Mutating an antibody Fv against archaeal ribosomal protein uL23

The target was the archaeal large ribosomal subunit protein uL23, possibly a single domain of it.

Target sequence: MKNPHDVIVHPLITEKTVATMERDNILTFIVTMESNKQDIYNAVEELYEVEVEKVSTTVLSSGKKKAYVKLKEEYPADEVATKIGVF

Starting Fv, numbered sequentially along each chain: VH: QVQLVQSGAEVKKPGASVKVSCKASGYDFEYYALHWVRQAPGQGLEWMGRIIPYEGETKYAPRLQDRVTMTRDTSTSTVYMELSSLRSEDTAVYYCARIESDAYEDYWGQGTTVTVSS VL: DVVMTQSPLSLPVTLGQPASISCKSSQSLKEISSLSVLHWFQQRPGQSPRRLIYKESNRASGVPDRFSGSGSGTDFTLKISRVEAEDVGVYYCMQQSFLLSTFGQGTRLEIK

Every structure and every effect on binding described here came from computational prediction, and none was measured.

The first candidate combined VH Y54T in CDR-H2 with VH D102Y in CDR-H3. In the starting design, Tyr54 packed against target Leu12 and Asp102 against target Thr82. The pair was classified as strongly affinity-reducing in the prediction. The Fv could no longer be placed on the target with confidence. Threonine may have been too short to cover Leu12, or tyrosine too bulky beside Thr82, but the two effects could not be separated. The starting design stayed on as the current lead.

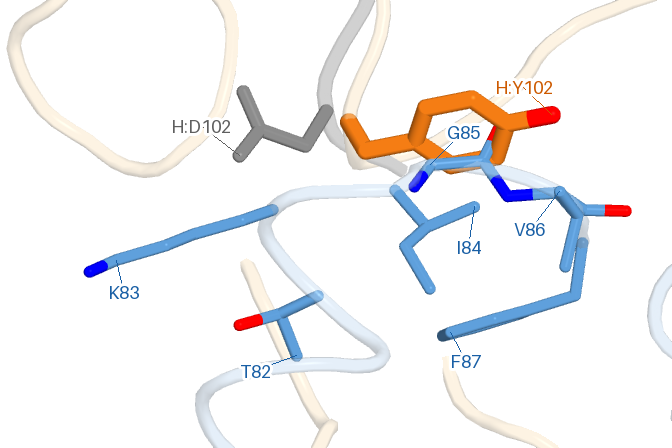
VH D102Y, laid onto the earlier design's pose near target Thr82 through Phe87, with the old side chain gray, the new one orange and the target residues blue. In every panel, a dashed line is a polar contact in that particular model; the description keeps to bonds found in a majority of the models.

Next came VH Y32E, which put an acid in place of a CDR-H1 ring that rested on target His10. The predicted verdict on binding was much worse. No reliable pose emerged, and the mutation was dropped. A plausible reading is that His10 suits a flat aromatic partner, which a flexible, charged glutamate cannot imitate.

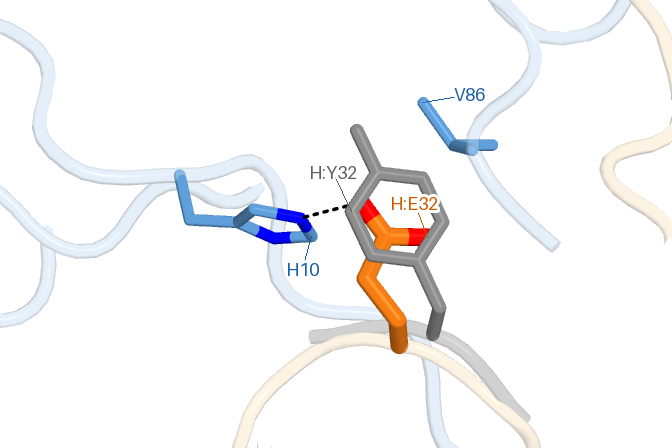
VH Y32E beside target His10 and Val86.

The third candidate paired VH Y32W, at the same position against His10, with VH I52L, where the isoleucine only grazed target Ile13. Relative to the current lead, it was predicted to bind worse and was set aside. Its placement was again too uncertain to read contacts from. Tryptophan may have been too large for the tyrosine's space, although the leucine could also have been responsible.

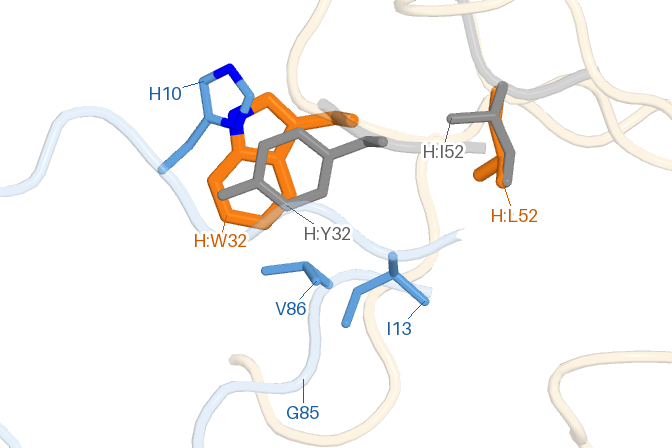
VH Y32W and I52L with target His10, Ile13, Gly85 and Val86.

VH A33I enlarged a CDR-H1 alanine that had no consistent contact with the target. In this variant, the binder's modelled hold was stronger, and it became the current lead. Ile33 reached target Phe87, and VH Ser101 gained a hydrogen bond to that residue's backbone. VL Ser34 lost its hydrogen bond to target Glu22, and VL Leu35 left target Val18. The extra nonpolar surface and hydrogen bonding around Phe87 apparently outweighed those losses.

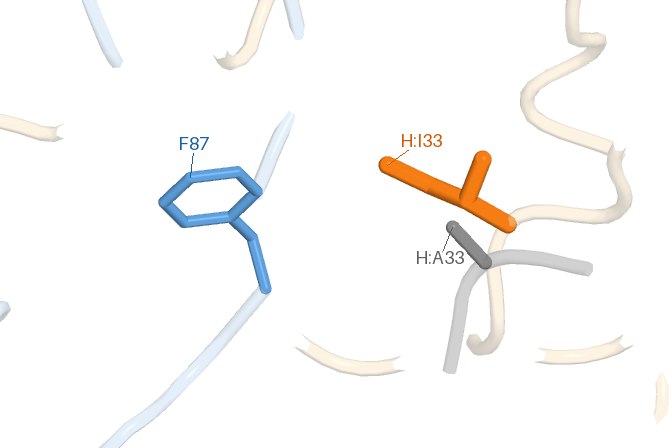
VH A33I next to target Phe87.

VL F98R replaced a CDR-L3 phenylalanine that lay against target Ile13, Thr14, Glu15, Val18 and Phe87. With this mutation, interaction with the target was predicted to be disfavoured. Arg98 traded all that packing for a salt bridge to target Glu22. Other contacts appeared, including a hydrogen bond from VL Ser33 to Glu22 and packing of VL Leu99 on Ile13, but they probably could not make up for removing a ring from a largely hydrophobic patch. Phe98 was retained.

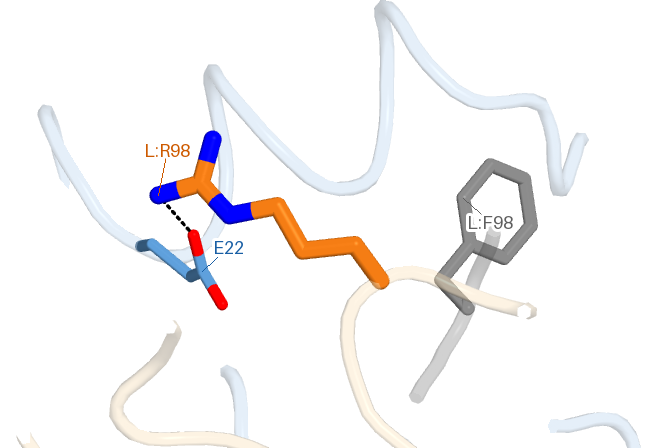
VL F98R and target Glu22, with the old binder laid onto the new pose.

VH Y31R changed a CDR-H1 tyrosine that touched target His10 and Ile30 and hydrogen-bonded to target Lys64. Against the current lead, the prediction was roughly a tie, and the mutation was not kept. Of those partners, Arg31 held on to His10 alone, and a few other contacts fell away, including VH Tyr32's packing on His10. Arginine's long chain and flat tip may have partly stood in for the ring, but the contacts did not explain why the losses cost so little.

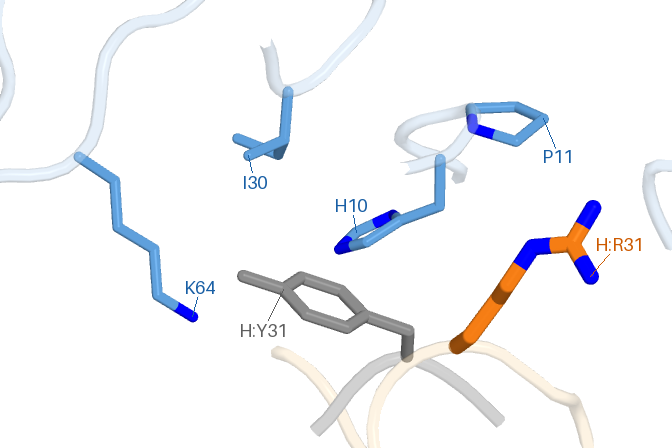
VH Y31R among target His10, Pro11, Ile30 and Lys64.

VH T58P put a proline into CDR-H2, where threonine had only brushed target Glu15. The prediction classed it as about affinity-neutral, so the current lead stood. Pro58 remained just as marginal, while nearby VH Ile52 and Glu55 picked up contacts with target Thr14. Proline restricts the backbone, but this peripheral position seemed able to accept that without any clear benefit.

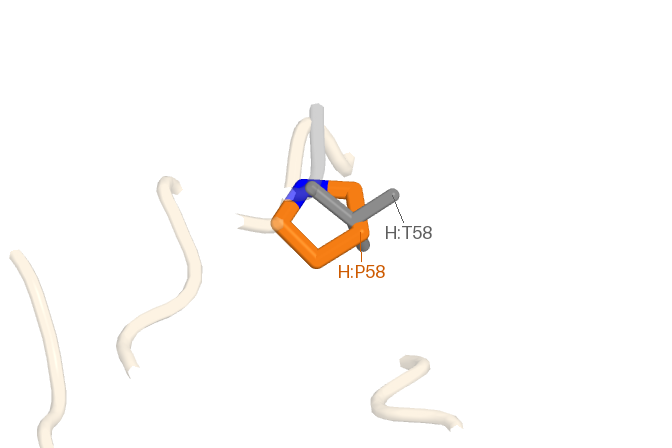
VH T58P, with no target residue close enough to be drawn.

VL S34Y placed a large ring in CDR-L1, where serine now made only glancing contact with target Glu22, Asp78 and Thr82. The computed verdict was that binding held about steady. Tyr34 leaned on Asp78 and hydrogen-bonded to Thr82 through its own backbone, and VL Leu35 regained target Val18. Perhaps the cost of shielding a charged group from water offset the added contacts. The serine stayed.

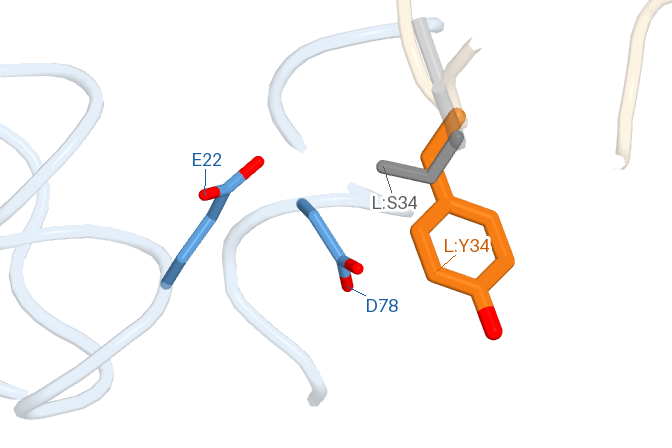
VL S34Y near target Glu22 and Asp78.

The ninth candidate joined VH T58K with VL L99H. Thr58 lay at the edge of contact with target Glu15, and Leu99, in CDR-L3, had no steady partner. Relative to the current lead, the pair was expected to bind better, and both mutations were carried forward with A33I. Lys58 made no consistent contact, and His99 only skimmed Glu15. However, VH Glu57 no longer held its negative charge close to that of Glu15, while VL Lys55 lost a hydrogen bond to the backbone of target Thr82. Relief of charge repulsion is a plausible explanation, though neither mutation could be credited alone.

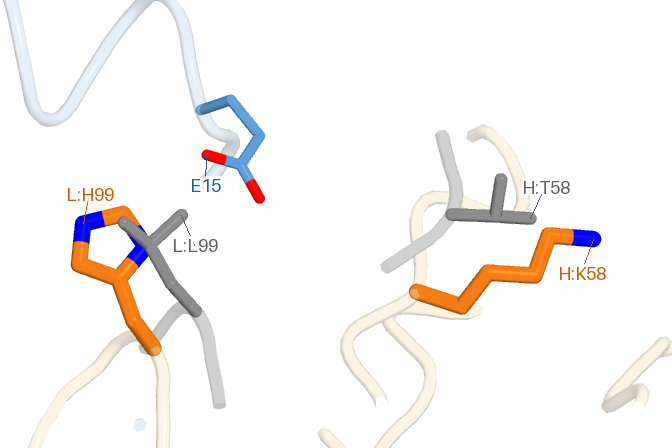
VH T58K and VL L99H with target Glu15.

VH S101V altered a CDR-H3 serine that packed against target Phe87 and hydrogen-bonded to its backbone through both side chain and main chain. The binder's predicted hold was stronger in this variant, which took over as the current lead. Val101 gave up the side-chain bond but kept the main-chain bond and the packing. VL Lys55 recovered its bond to the backbone of target Thr82, while VH Ile33 lost contact with Phe87. Valine probably offered the ring a better nonpolar surface, and its branched shape may have steadied the loop.

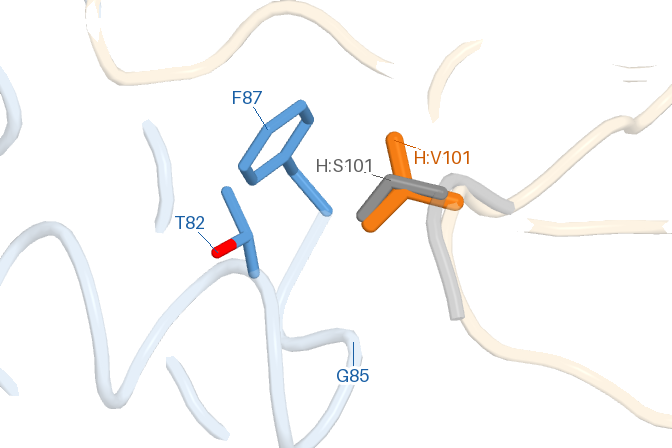
VH S101V with target Thr82, Gly85 and Phe87.

VL K55N and VL F98Y were then tried together. Lys55, in CDR-L2, donated hydrogen bonds to the backbone of target Thr82 and Lys83, and Phe98 still occupied its patch between target Ile13 and Phe87. The modelled interaction was strongly disfavoured, and neither mutation was kept. The shorter Asn55 scarcely reached Thr82. Tyr98 gained a hydrogen bond to the backbone of target Glu15 but lost Phe87. VH Arg50 also lost its salt bridge to Glu15, and the repulsion from VH Glu57 returned. The shortened lysine, the added hydroxyl or both could have unsettled the interface.

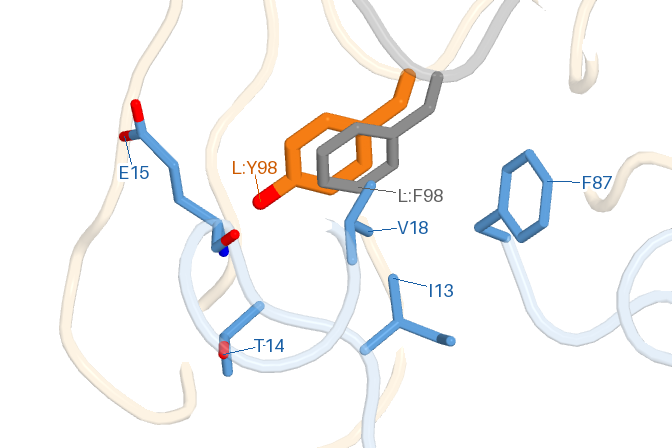
VL F98Y with target Ile13, Thr14, Glu15, Val18 and Phe87.

Another double mutation combined VH Y32N and VH V101F. Tyr32 now both packed against and hydrogen-bonded to target His10, and Val101 held target Phe87. Against the current lead, this candidate was predicted to lose heavily on binding and was discarded. It gave no trustworthy pose. Removing the Tyr32 ring would fit the Y32E result, but phenylalanine may also have overfilled the space beside Phe87.

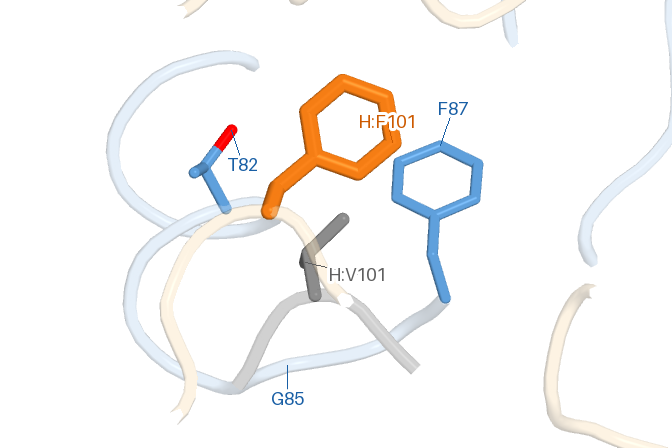
VH V101F beside target Thr82, Gly85 and Phe87.

VL F98V put a small hydrophobic side chain in place of the ring that spanned target Ile13, Thr14, Glu15, Val18 and Phe87. Its predicted classification was strongly affinity-reducing, and the current lead was unchanged. No dependable binding arrangement was found. Taken with F98R, this suggested that the site needed both size and nonpolar character: arginine had length but carried a charge, and valine was nonpolar but lacked reach.

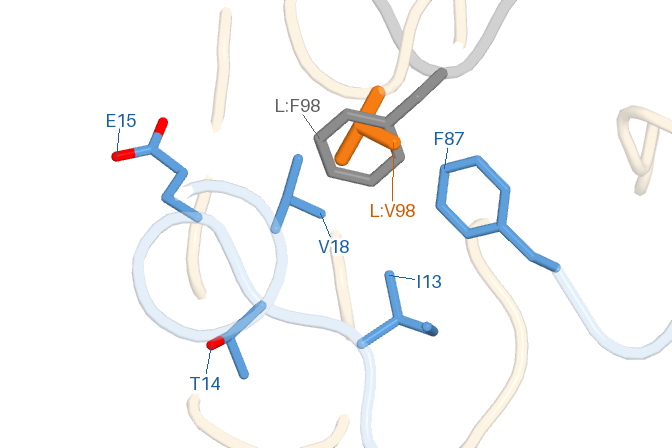
VL F98V among target Ile13, Thr14, Glu15, Val18 and Phe87.

VH Y31E revisited the tyrosine that contacted target His10, Ile30 and Lys64. The predicted verdict was far weaker binding, so the tyrosine stayed. Glu31 touched only His10 and formed no salt bridge to Lys64. VH Tyr32 shifted from His10 to target Val86, and VH Tyr54 from target Thr14 to His10. Arginine had given up the same Ile30 and Lys64 contacts at little cost in an earlier lead, so losing the ring was unlikely to be the whole reason. A negative charge next to VH Glu30 may have disturbed the loop.

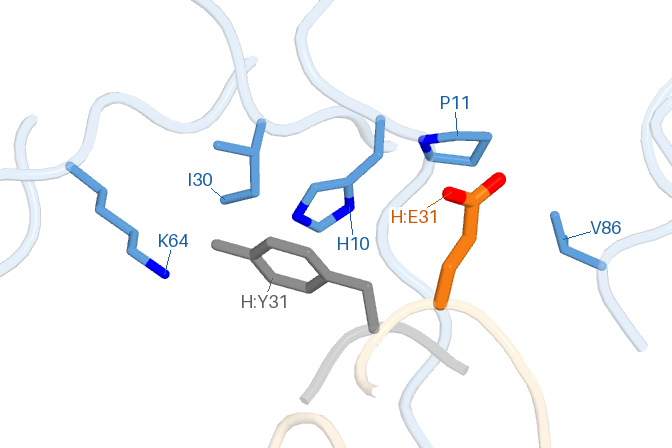
VH Y31E with target His10, Pro11, Ile30, Lys64 and Val86.

VH E57H replaced a CDR-H2 glutamate that lay against target Glu15 and hydrogen-bonded to its backbone. Relative to the current lead, it was computed to bind worse and was not adopted. His57 kept the packing, but the backbone bond passed to VH Glu55, and VH Lys59 lost its salt bridge to Glu15. Although it faced another acid, Glu57 probably helped by accepting that bond and keeping the neighbouring charges in position.

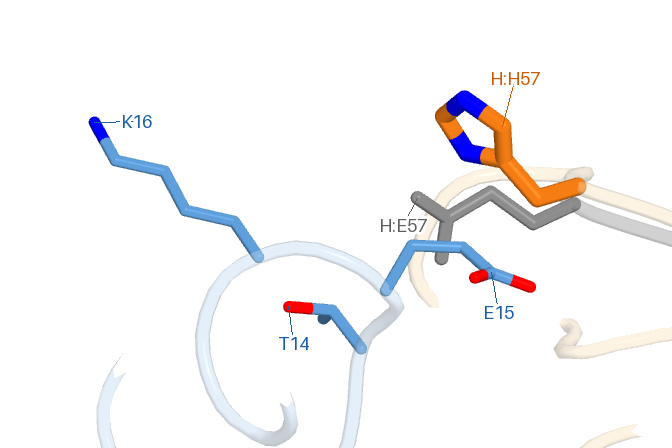
VH E57H near target Thr14, Glu15 and Lys16.

The best design overall was the tenth candidate, carrying VH A33I, T58K and S101V with VL L99H. It was predicted to bind far better than the starting design, and its interface was modelled with confidence.

Final sequence: VH: QVQLVQSGAEVKKPGASVKVSCKASGYDFEYYILHWVRQAPGQGLEWMGRIIPYEGEKKYAPRLQDRVTMTRDTSTSTVYMELSSLRSEDTAVYYCARIEVDAYEDYWGQGTTVTVSS VL: DVVMTQSPLSLPVTLGQPASISCKSSQSLKEISSLSVLHWFQQRPGQSPRRLIYKESNRASGVPDRFSGSGSGTDFTLKISRVEAEDVGVYYCMQQSFHLSTFGQGTRLEIK

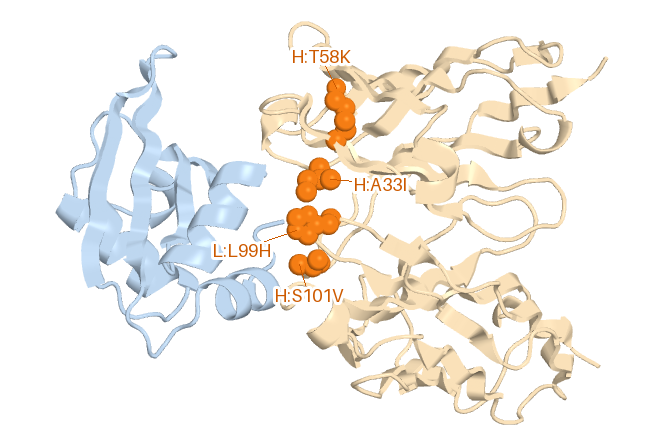
The whole final complex, with the target pale blue, the binder pale orange and the side chains that differ from the start as orange spheres.

Against this target, the predictions favoured nonpolar packing around target Phe87. Valine suited VH 101, where it kept a main-chain hydrogen bond, and phenylalanine suited VL 98, where it also covered target Ile13 and Val18. VL Leu35 added to that packing, and VL Lys55 reached the target backbone at Thr82 and Lys83. Isoleucine was preferred to alanine at VH 33, although its direct contact did not persist. At target His10, the favoured partners were tyrosines at VH 31 and 32, with arginine tolerated at 31. Target Glu15 was best served by salt bridges from VH Arg50 and Lys59 and a backbone hydrogen bond with VH Glu57, with the pair VH Lys58 and VL His99 at the margin.

The predictions argued against glutamate at VH 31 or 32, a small or charged residue at VL 98, and histidine at VH 57. Bulky rings at VH 101 or 102, tryptophan or asparagine at VH 32, leucine at VH 52, tyrosine at VL 98 and shorter side chains at VH 54 or VL 55 also fared poorly, but were tried only in pairs. Extra contacts at the rim, as with VL S34Y, were not enough by themselves to improve predicted binding.